Nanobody substitutions at a helical surface of an Agromyces addiction module component

The binder covers a largely helical surface of its target, an addiction module component from Agromyces. Two stretches of the target chain meet here, presenting leucine and isoleucine side chains among polar and charged neighbours. The binder is a nanobody of 118 residues. Every structure described is a prediction, and every binding outcome is inferred from those structures rather than measured.

Target sequence: MGMTEDTAAGRVEIERWWPHLSIEAKHRLLAELDADLDAETVAEIESITGGAAPDRLTPAEQRFVITQIEAVD

Starting nanobody: EVQLVESGGGLVQPGRSLTLSCAASGFTVSNSIMGWYRQAPGKQRELVAAILSSVTYTADSVKGRFTISRDNAKNSIYLQMNSLRPEDTALYYCAAYLFPYYFRGGYWGQGTQVTVSS

Backbone model:
Amino acid sequence: MGMTEDTAAGRVEIERWWPHLSIEAKHRLLAELDADLDAETVAEIESITGGAAPDRLTPAEQRFVITQIEAVD
Amino acid sequence: EVQLVESGGGLVQPGRSLTLSCAASGFTVSNSIMGWYRQAPGKQRELVAAILSSVTYTADSVKGRFTISRDNAKNSIYLQMNSLRPEDTALYYCAAYLFPYYFRGGYWGQGTQVTVSS
Repeated sequence: MGMTEDTAAGRVEIERWWPHLSIEAKHRLLAELDADLDAETVAEIESITGGAAPDRLTPAEQRFVITQIEAVD
Repeated sequence: EVQLVESGGGLVQPGRSLTLSCAASGFTVSNSIMGWYRQAPGKQRELVAAILSSVTYTADSVKGRFTISRDNAKNSIYLQMNSLRPEDTALYYCAAYLFPYYFRGGYWGQGTQVTVSS
């Protein structure tokens, strides 16, 4: 693998696609942070990025997503 | 009924330590995103630390000084605050986001005041 640790394409920054995921995809992802992403979630990411999607989150990305929950007053 | 009750705040001198506790009822903390937020007078509320499963986050402003932890048996989370500074003075809130409704709003405690002053 070249300088990216992924297989086929360079890794897209999670900040590019996470805000645009559906609430349902976000819930599925959060239910199993350290697992392969399901096909529906990968398809959403590919649509958002124009082609590239990861197969699972890195530890840094896992920390990122748990910060994206905001309390509502 | 979901409840979050914070405790452990107080007035302390700079450089000292405090441990904040958040006791939860009405849900299981092990199945939830839990977090500590703080709000200083005149400022926006900010996330200080968060935990889900074995993944933890700590804000850069407090990294190395503050540690979030969870005790599933006591259905509680904690914030260990070391090397406290005057800028850590704030009302500290426990927050919970319950699976599968993480993004439909969260639950909050009433807050516990931490004041760091000479």

Numbering is sequential along each chain and follows no antibody scheme. All three of the binder's complementarity-determining regions (CDRs) reach the target at the start. CDR1 touches Ile69, CDR2 covers Leu33 and the helix running through Gln62 to Thr67, and CDR3 lies against Ile69 and the helix running through Ile23 to Ala31. In the binder's framework, Leu47 meets target Thr67, and Arg45 forms a salt bridge with target Asp73. Each mutant is made from the best design so far.

1. A50W puts a bulky indole in place of the methyl group of CDR2 Ala50, which rests against target Ile66. Relative to the starting design, predicted binding deteriorates. The mutant cannot be placed reliably on the target, perhaps because there is too little room for tryptophan beside Ile66. Ala50 stays.

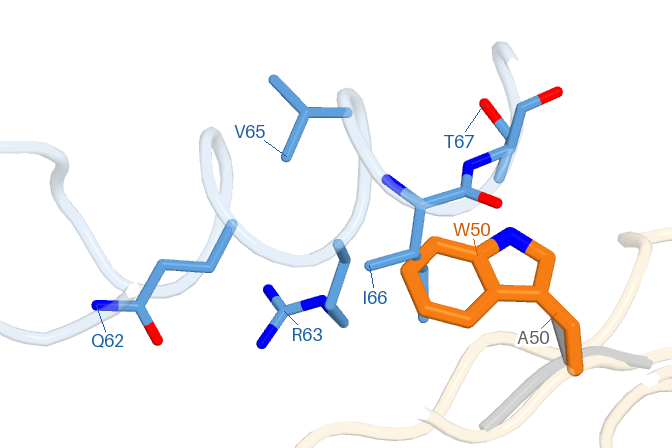
A50W laid onto the earlier design's pose, with the old side chain gray, the new one orange, and target Gln62, Arg63, Val65, Ile66 and Thr67 blue. Here and below, any dashes link polar atoms that lie close in one sampled model; the description keeps to bonds found in a majority of the models.

2. I33V shortens CDR1 Ile33, which touches target Ile69. The substitution is expected to leave binding intact. Valine reaches both Ile66 and Ile69, and binder Tyr37 and Phe99 pick up contacts with target Ile69 and Leu30, respectively, as binder Phe103 loses them. The packing seems to be redistributed without net gain, and Ile33 is retained.

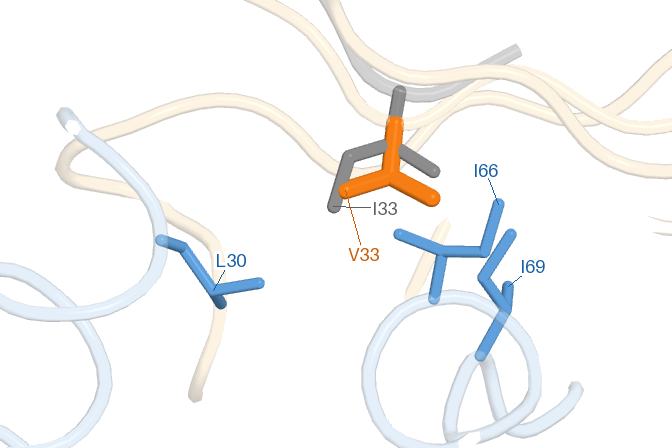
I33V beside target Leu30, Ile66 and Ile69.

3. L52G removes the side chain of CDR2 Leu52, which lies against target Leu33 and Ile66. Predicted binding moves in neither direction. Glycine only grazes Ile66, but binder Ile33 now meets both of those target residues, and binder Ser53 forms a hydrogen bond to target Asp34. These gains may offset the missing leucine and some packing lost elsewhere. The substitution is not kept.

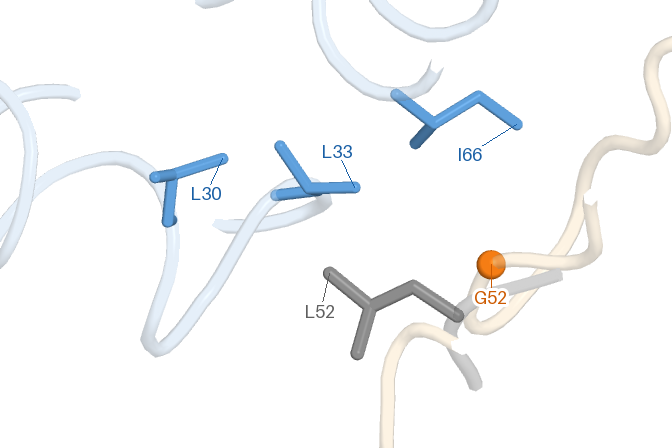
L52G beside target Leu30, Leu33 and Ile66.

4. Y57T replaces CDR2 Tyr57, which covers target Ile66 and Thr67, with a small, branched residue. The mutant is predicted to perform like the best design so far. Threonine holds Ile66 and exchanges Thr67 for Arg63, suggesting that a compact side chain bearing a hydroxyl can stand in for the ring. Tyr57 remains.

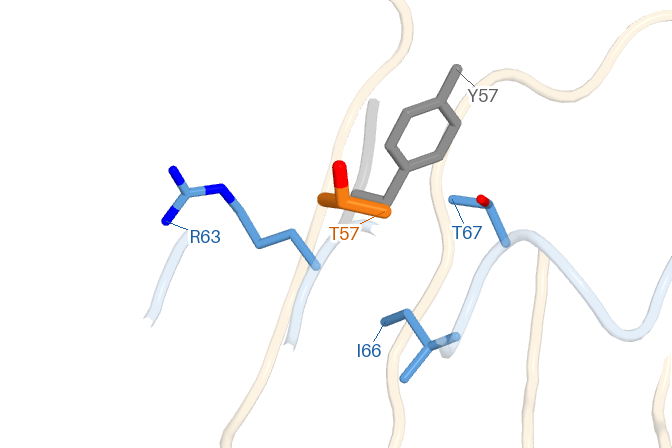
Y57T beside target Arg63, Ile66 and Thr67.

5. Y57M exchanges the same tyrosine, over target Ile66 and Thr67, for a flexible methionine. Predicted affinity is compromised. No dependable binding geometry emerges, so contacts cannot explain the result, although hydrophobicity alone appears insufficient here. The mutant is set aside.

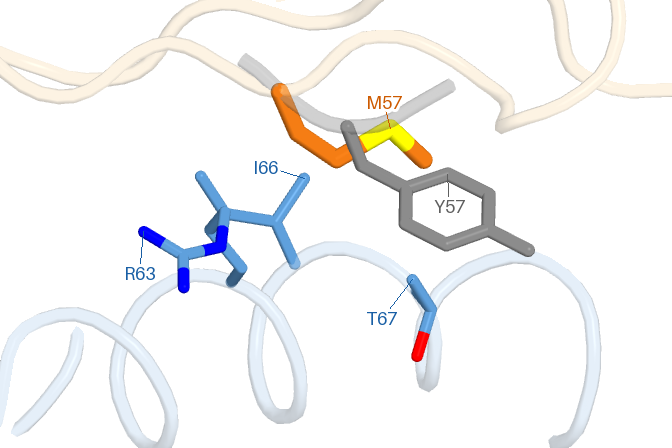
Y57M with target Arg63, Ile66 and Thr67.

6. I33F introduces an aromatic ring at binder Ile33, next to target Ile69. The substitution spares modelled affinity. Phenylalanine touches Ile66 as well as Ile69, while binder Leu47, Ala50 and Val55 lose their respective contacts with target Thr67, Ile66 and Arg63. Local gain may be balanced by neighbouring losses, and the starting design stands.

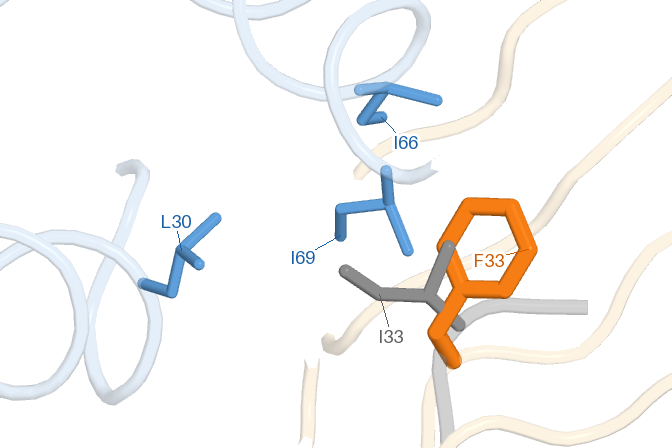
I33F with target Leu30, Ile66 and Ile69.

7. R104E reverses the charge of CDR3 Arg104, which has no persistent contact with the target. Relative to the best design so far, predicted binding improves. Glutamate makes no lasting contact either, so direct interactions do not account for the gain. An effect on loop conformation or longer-range electrostatics is possible. R104E is carried forward.

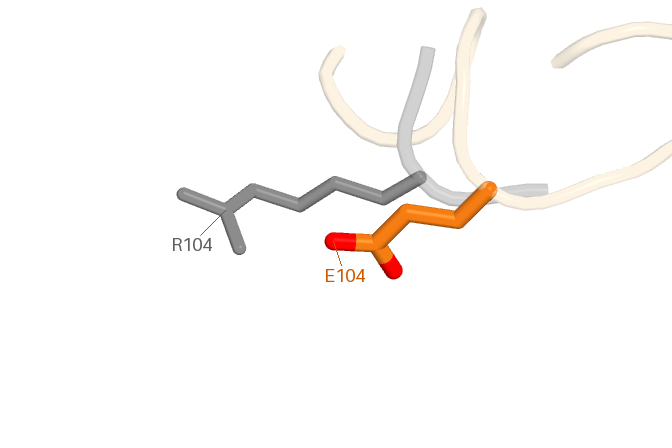
R104E, with no target residue near enough to be drawn.

8. L52I moves the branch point of binder Leu52, which in the current design touches target Leu30, Leu33 and Ile66. The substitution is expected to lower binding. Isoleucine keeps Leu33 and Ile66 but gives up Leu30, and nearby contacts rearrange, with binder Tyr102 leaving target Ile69. Since glycine is tolerated in the starting design, an awkward fit of the branch near the backbone is a likelier cause than lost contact alone. Leu52 stays.

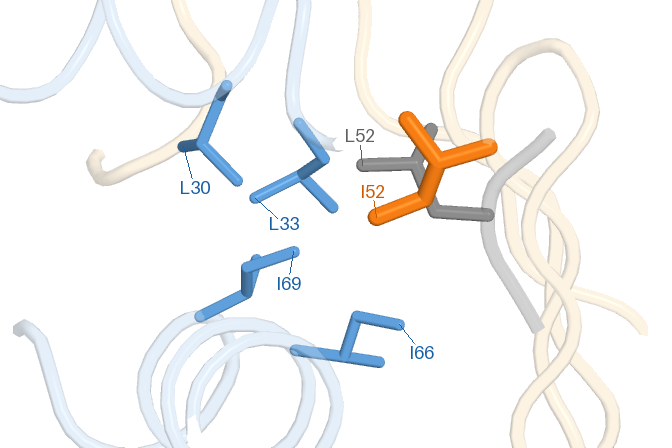
L52I among target Leu30, Leu33, Ile66 and Ile69.

9. Y57G strips away the side chain with which binder Tyr57 covers target Ile66 and Thr67. Predicted binding moves downward. Glycine scarcely reaches either residue, and although binder Val55 gains Ile66, binder Tyr102 loses target Ile69. Unlike threonine, glycine offers no replacement packing, and it may also loosen the backbone. It is not adopted.

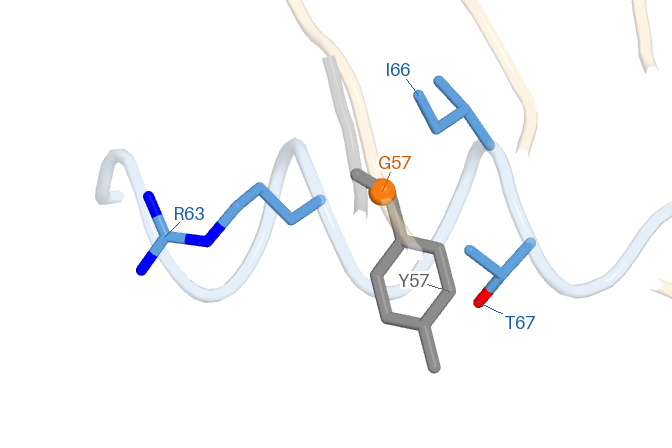
Y57G near target Arg63, Ile66 and Thr67.

10. Y57L places an aliphatic side chain where binder Tyr57 meets target Ile66 and Thr67. The mutant is predicted to underperform the best design so far, and its position on the target is uncertain. Like methionine, leucine lacks the hydroxyl shared by tyrosine and threonine. Either that group or side-chain shape could matter, though no hydrogen bond from this position to the target is seen. Tyr57 is kept.

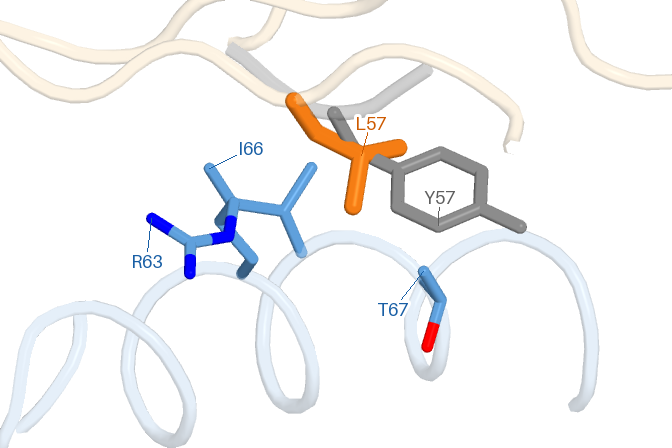
Y57L near target Arg63, Ile66 and Thr67.

11. Y97R brings a positive charge to CDR3 in place of Tyr97, which lies against target Ile69 and Glu70. Predicted affinity is improved. Arginine retains Ile69 and may suit the acidic surroundings of target Glu70 and Asp73, although it shows no salt bridge. The loop also engages target His27 differently: binder Tyr101 now rests against it, and Tyr102 takes over from Pro100 in making a backbone hydrogen bond to it. Either effect could contribute. Y97R is carried forward with R104E.

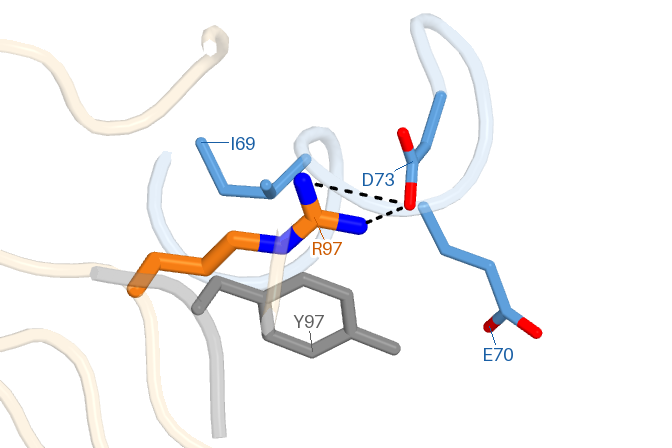
Y97R beside target Ile69, Glu70 and Asp73.

12. P100T replaces CDR3 Pro100, which now only brushes target His27. The substitution is expected to lower binding sharply. Threonine touches His27 just as lightly, but the binder shifts. Tyr101 loses its packing against His27, and Tyr102 loses both its hydrogen bond there and its contact with target Leu30. The constrained backbone of proline probably holds these tyrosines in position, and it is retained.

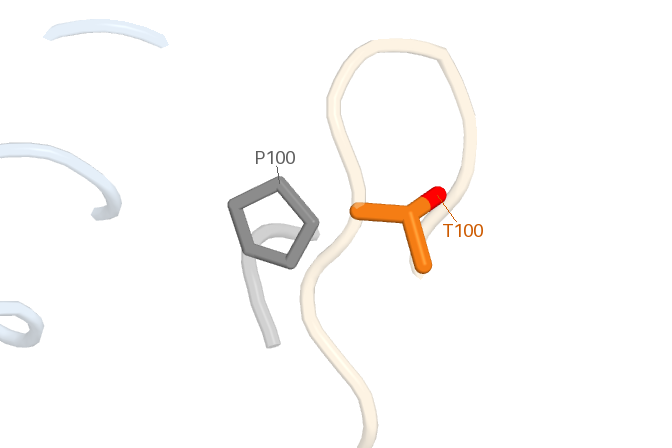
P100T, with the earlier binder laid onto the new pose and no target residue near enough to be drawn.

13. V55Y enlarges CDR2 Val55, which sits among target Leu33, Gln62 and Arg63. Predicted binding falls steeply, and no convincing arrangement of the complex is found. A niche that accommodates valine may simply be too shallow for a phenol ring. Val55 stays.

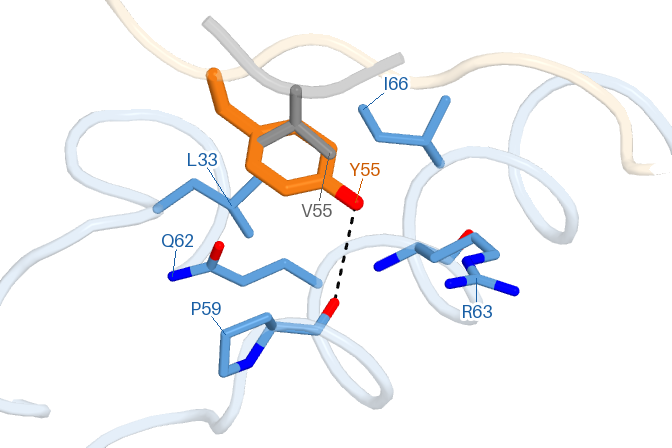
V55Y among target Leu33, Pro59, Gln62, Arg63 and Ile66.

14. P100S puts a small polar residue at binder Pro100, at the edge of contact with target His27. The mutant is predicted to fall far short of the best design so far. Serine also only skims His27, and binder Tyr101 and Tyr102 lose the same interactions as with threonine, despite new packing elsewhere on target Ile66 and Leu30. Because serine is unbranched, loss of the proline ring is the likely common cause. Pro100 remains.

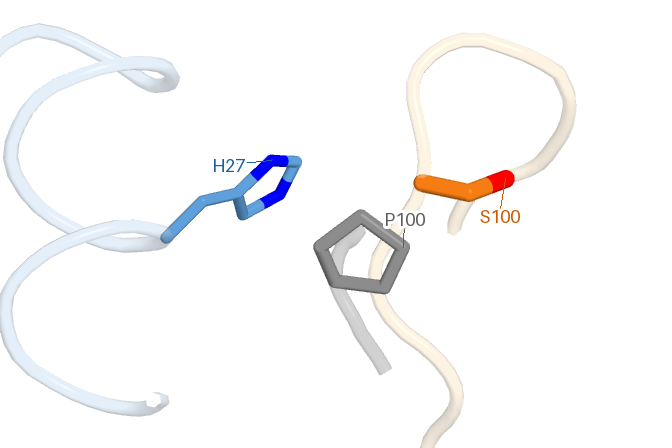
P100S near target His27, with the earlier binder laid onto the new pose.

15. F103W enlarges CDR3 Phe103, which contacts target Ile23, Lys26, His27, Leu30 and Ile69 and makes a backbone hydrogen bond to His27. Predicted affinity is severely compromised. Tryptophan touches the same residues, but that hydrogen bond disappears, as do the Tyr102 bond and the Tyr101 packing at His27. The larger ring plausibly pushes the loop out of register, and the mutant is discarded.

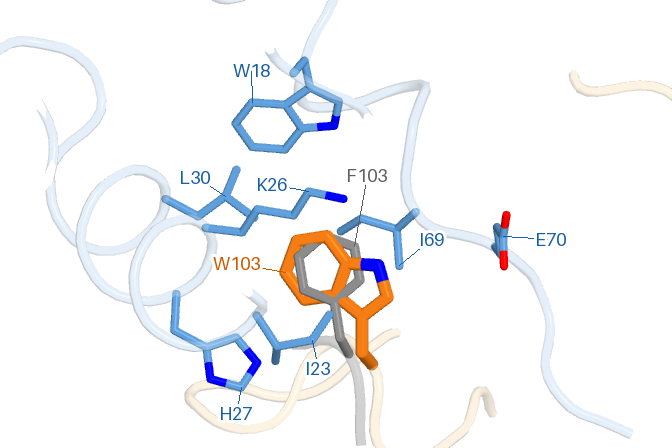
F103W among target Trp18, Ile23, Lys26, His27, Leu30, Ile69 and Glu70.

16. F103Y adds a hydroxyl to the same binder phenylalanine, which lies between target Ile69 and the helix bearing His27. The substitution boosts predicted affinity. Tyrosine gives up target Leu30 but preserves Ile23, Lys26, His27 and Ile69, together with the backbone hydrogen bond. A single ring apparently fits, and its polar tip may suit the site, but no new contact explains the gain. F103Y is carried forward.

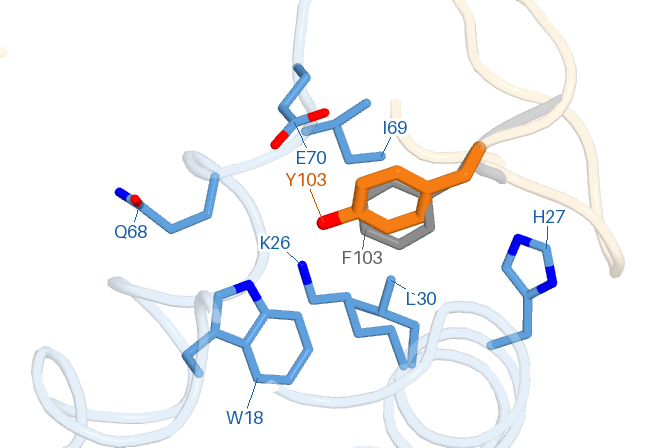
F103Y among target Trp18, Lys26, His27, Leu30, Gln68, Ile69 and Glu70.

17. F99V shrinks CDR3 Phe99, now in only marginal contact with target Ala31. Relative to the best design so far, predicted binding deteriorates greatly. Valine meets target Leu30 and makes its own backbone hydrogen bond to His27, yet the Tyr101 packing and Tyr102 bond at His27 are lost, and binder Tyr103 leaves target Lys26. Phenylalanine may serve mainly to support the shape of the loop, and it is kept.

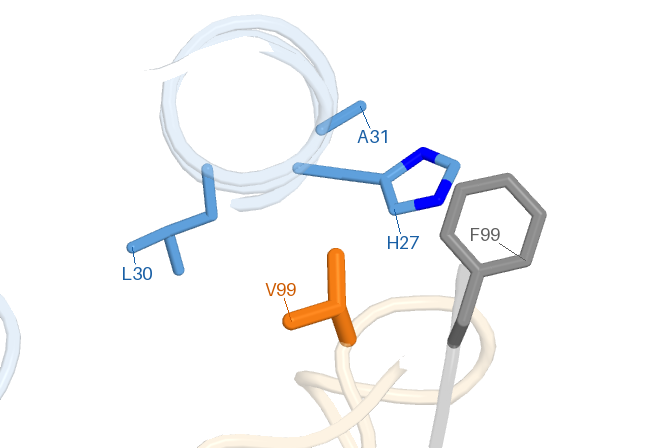
F99V beside target His27, Leu30 and Ala31.

18. P100T is made again, now alongside Tyr103, replacing the binder proline that grazes target His27. The substitution is expected to lower binding markedly. Threonine hardly touches His27, the binder shifts, and both Tyr101 and Tyr102 lose their hold on that histidine. Added contacts with target Ile66 and Ile69 do not appear to compensate, and the loop still seems to depend on proline. The mutant is not kept.

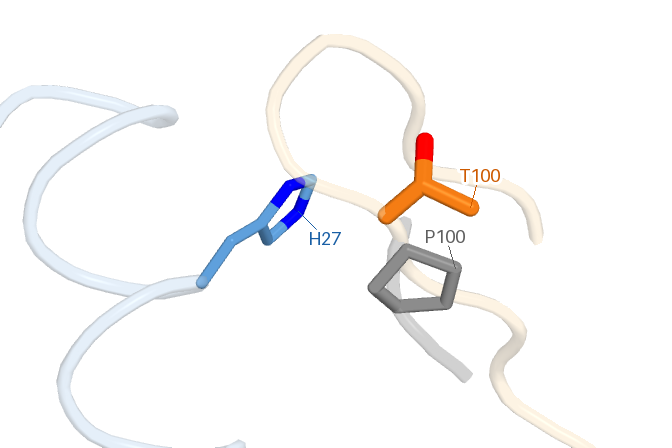
P100T beside target His27.

The best design overall is Y97R+F103Y+R104E. It is predicted to bind far better than the starting nanobody, and its interface is modelled with confidence.

Final nanobody: EVQLVESGGGLVQPGRSLTLSCAASGFTVSNSIMGWYRQAPGKQRELVAAILSSVTYTADSVKGRFTISRDNAKNSIYLQMNSLRPEDTALYYCAARLFPYYYEGGYWGQGTQVTVSS

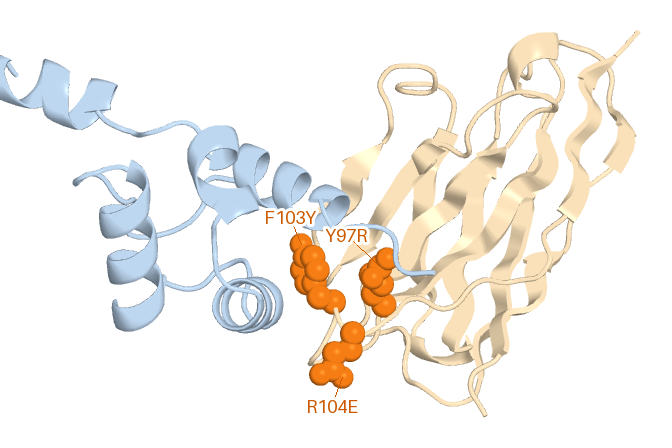
The final complex, with the target pale blue, the binder pale orange and the side chains that differ from the start shown as orange spheres.

The predictions favor a binder whose CDR3 closes around target His27, with Tyr101, Tyr102 and Tyr103 packed against it and backbone hydrogen bonds from positions 102 and 103. Position 103 calls for a single aromatic ring, preferably tyrosine. Phe99 and Pro100 are worth preserving despite their slight contact, probably because they shape this loop. Arginine is favored at 97, where in the final model it lies against target Ile69 and bonds to the backbone of Glu70, and glutamate is preferred to arginine at 104.

On the hydrophobic patch around target Leu30, Leu33 and Ile66, the predictions favor small binder side chains at 50 and 55, leucine over isoleucine at 52, and tyrosine at 57. In the starting design, threonine at 57, glycine at 52, and valine or phenylalanine at 33 are tolerated without benefit. The models argue against tryptophan at 50 or 103, tyrosine at 55, and methionine, leucine or glycine at 57. Above all, they disfavor substitutions that gain contacts elsewhere at the cost of the loop's hold on target His27.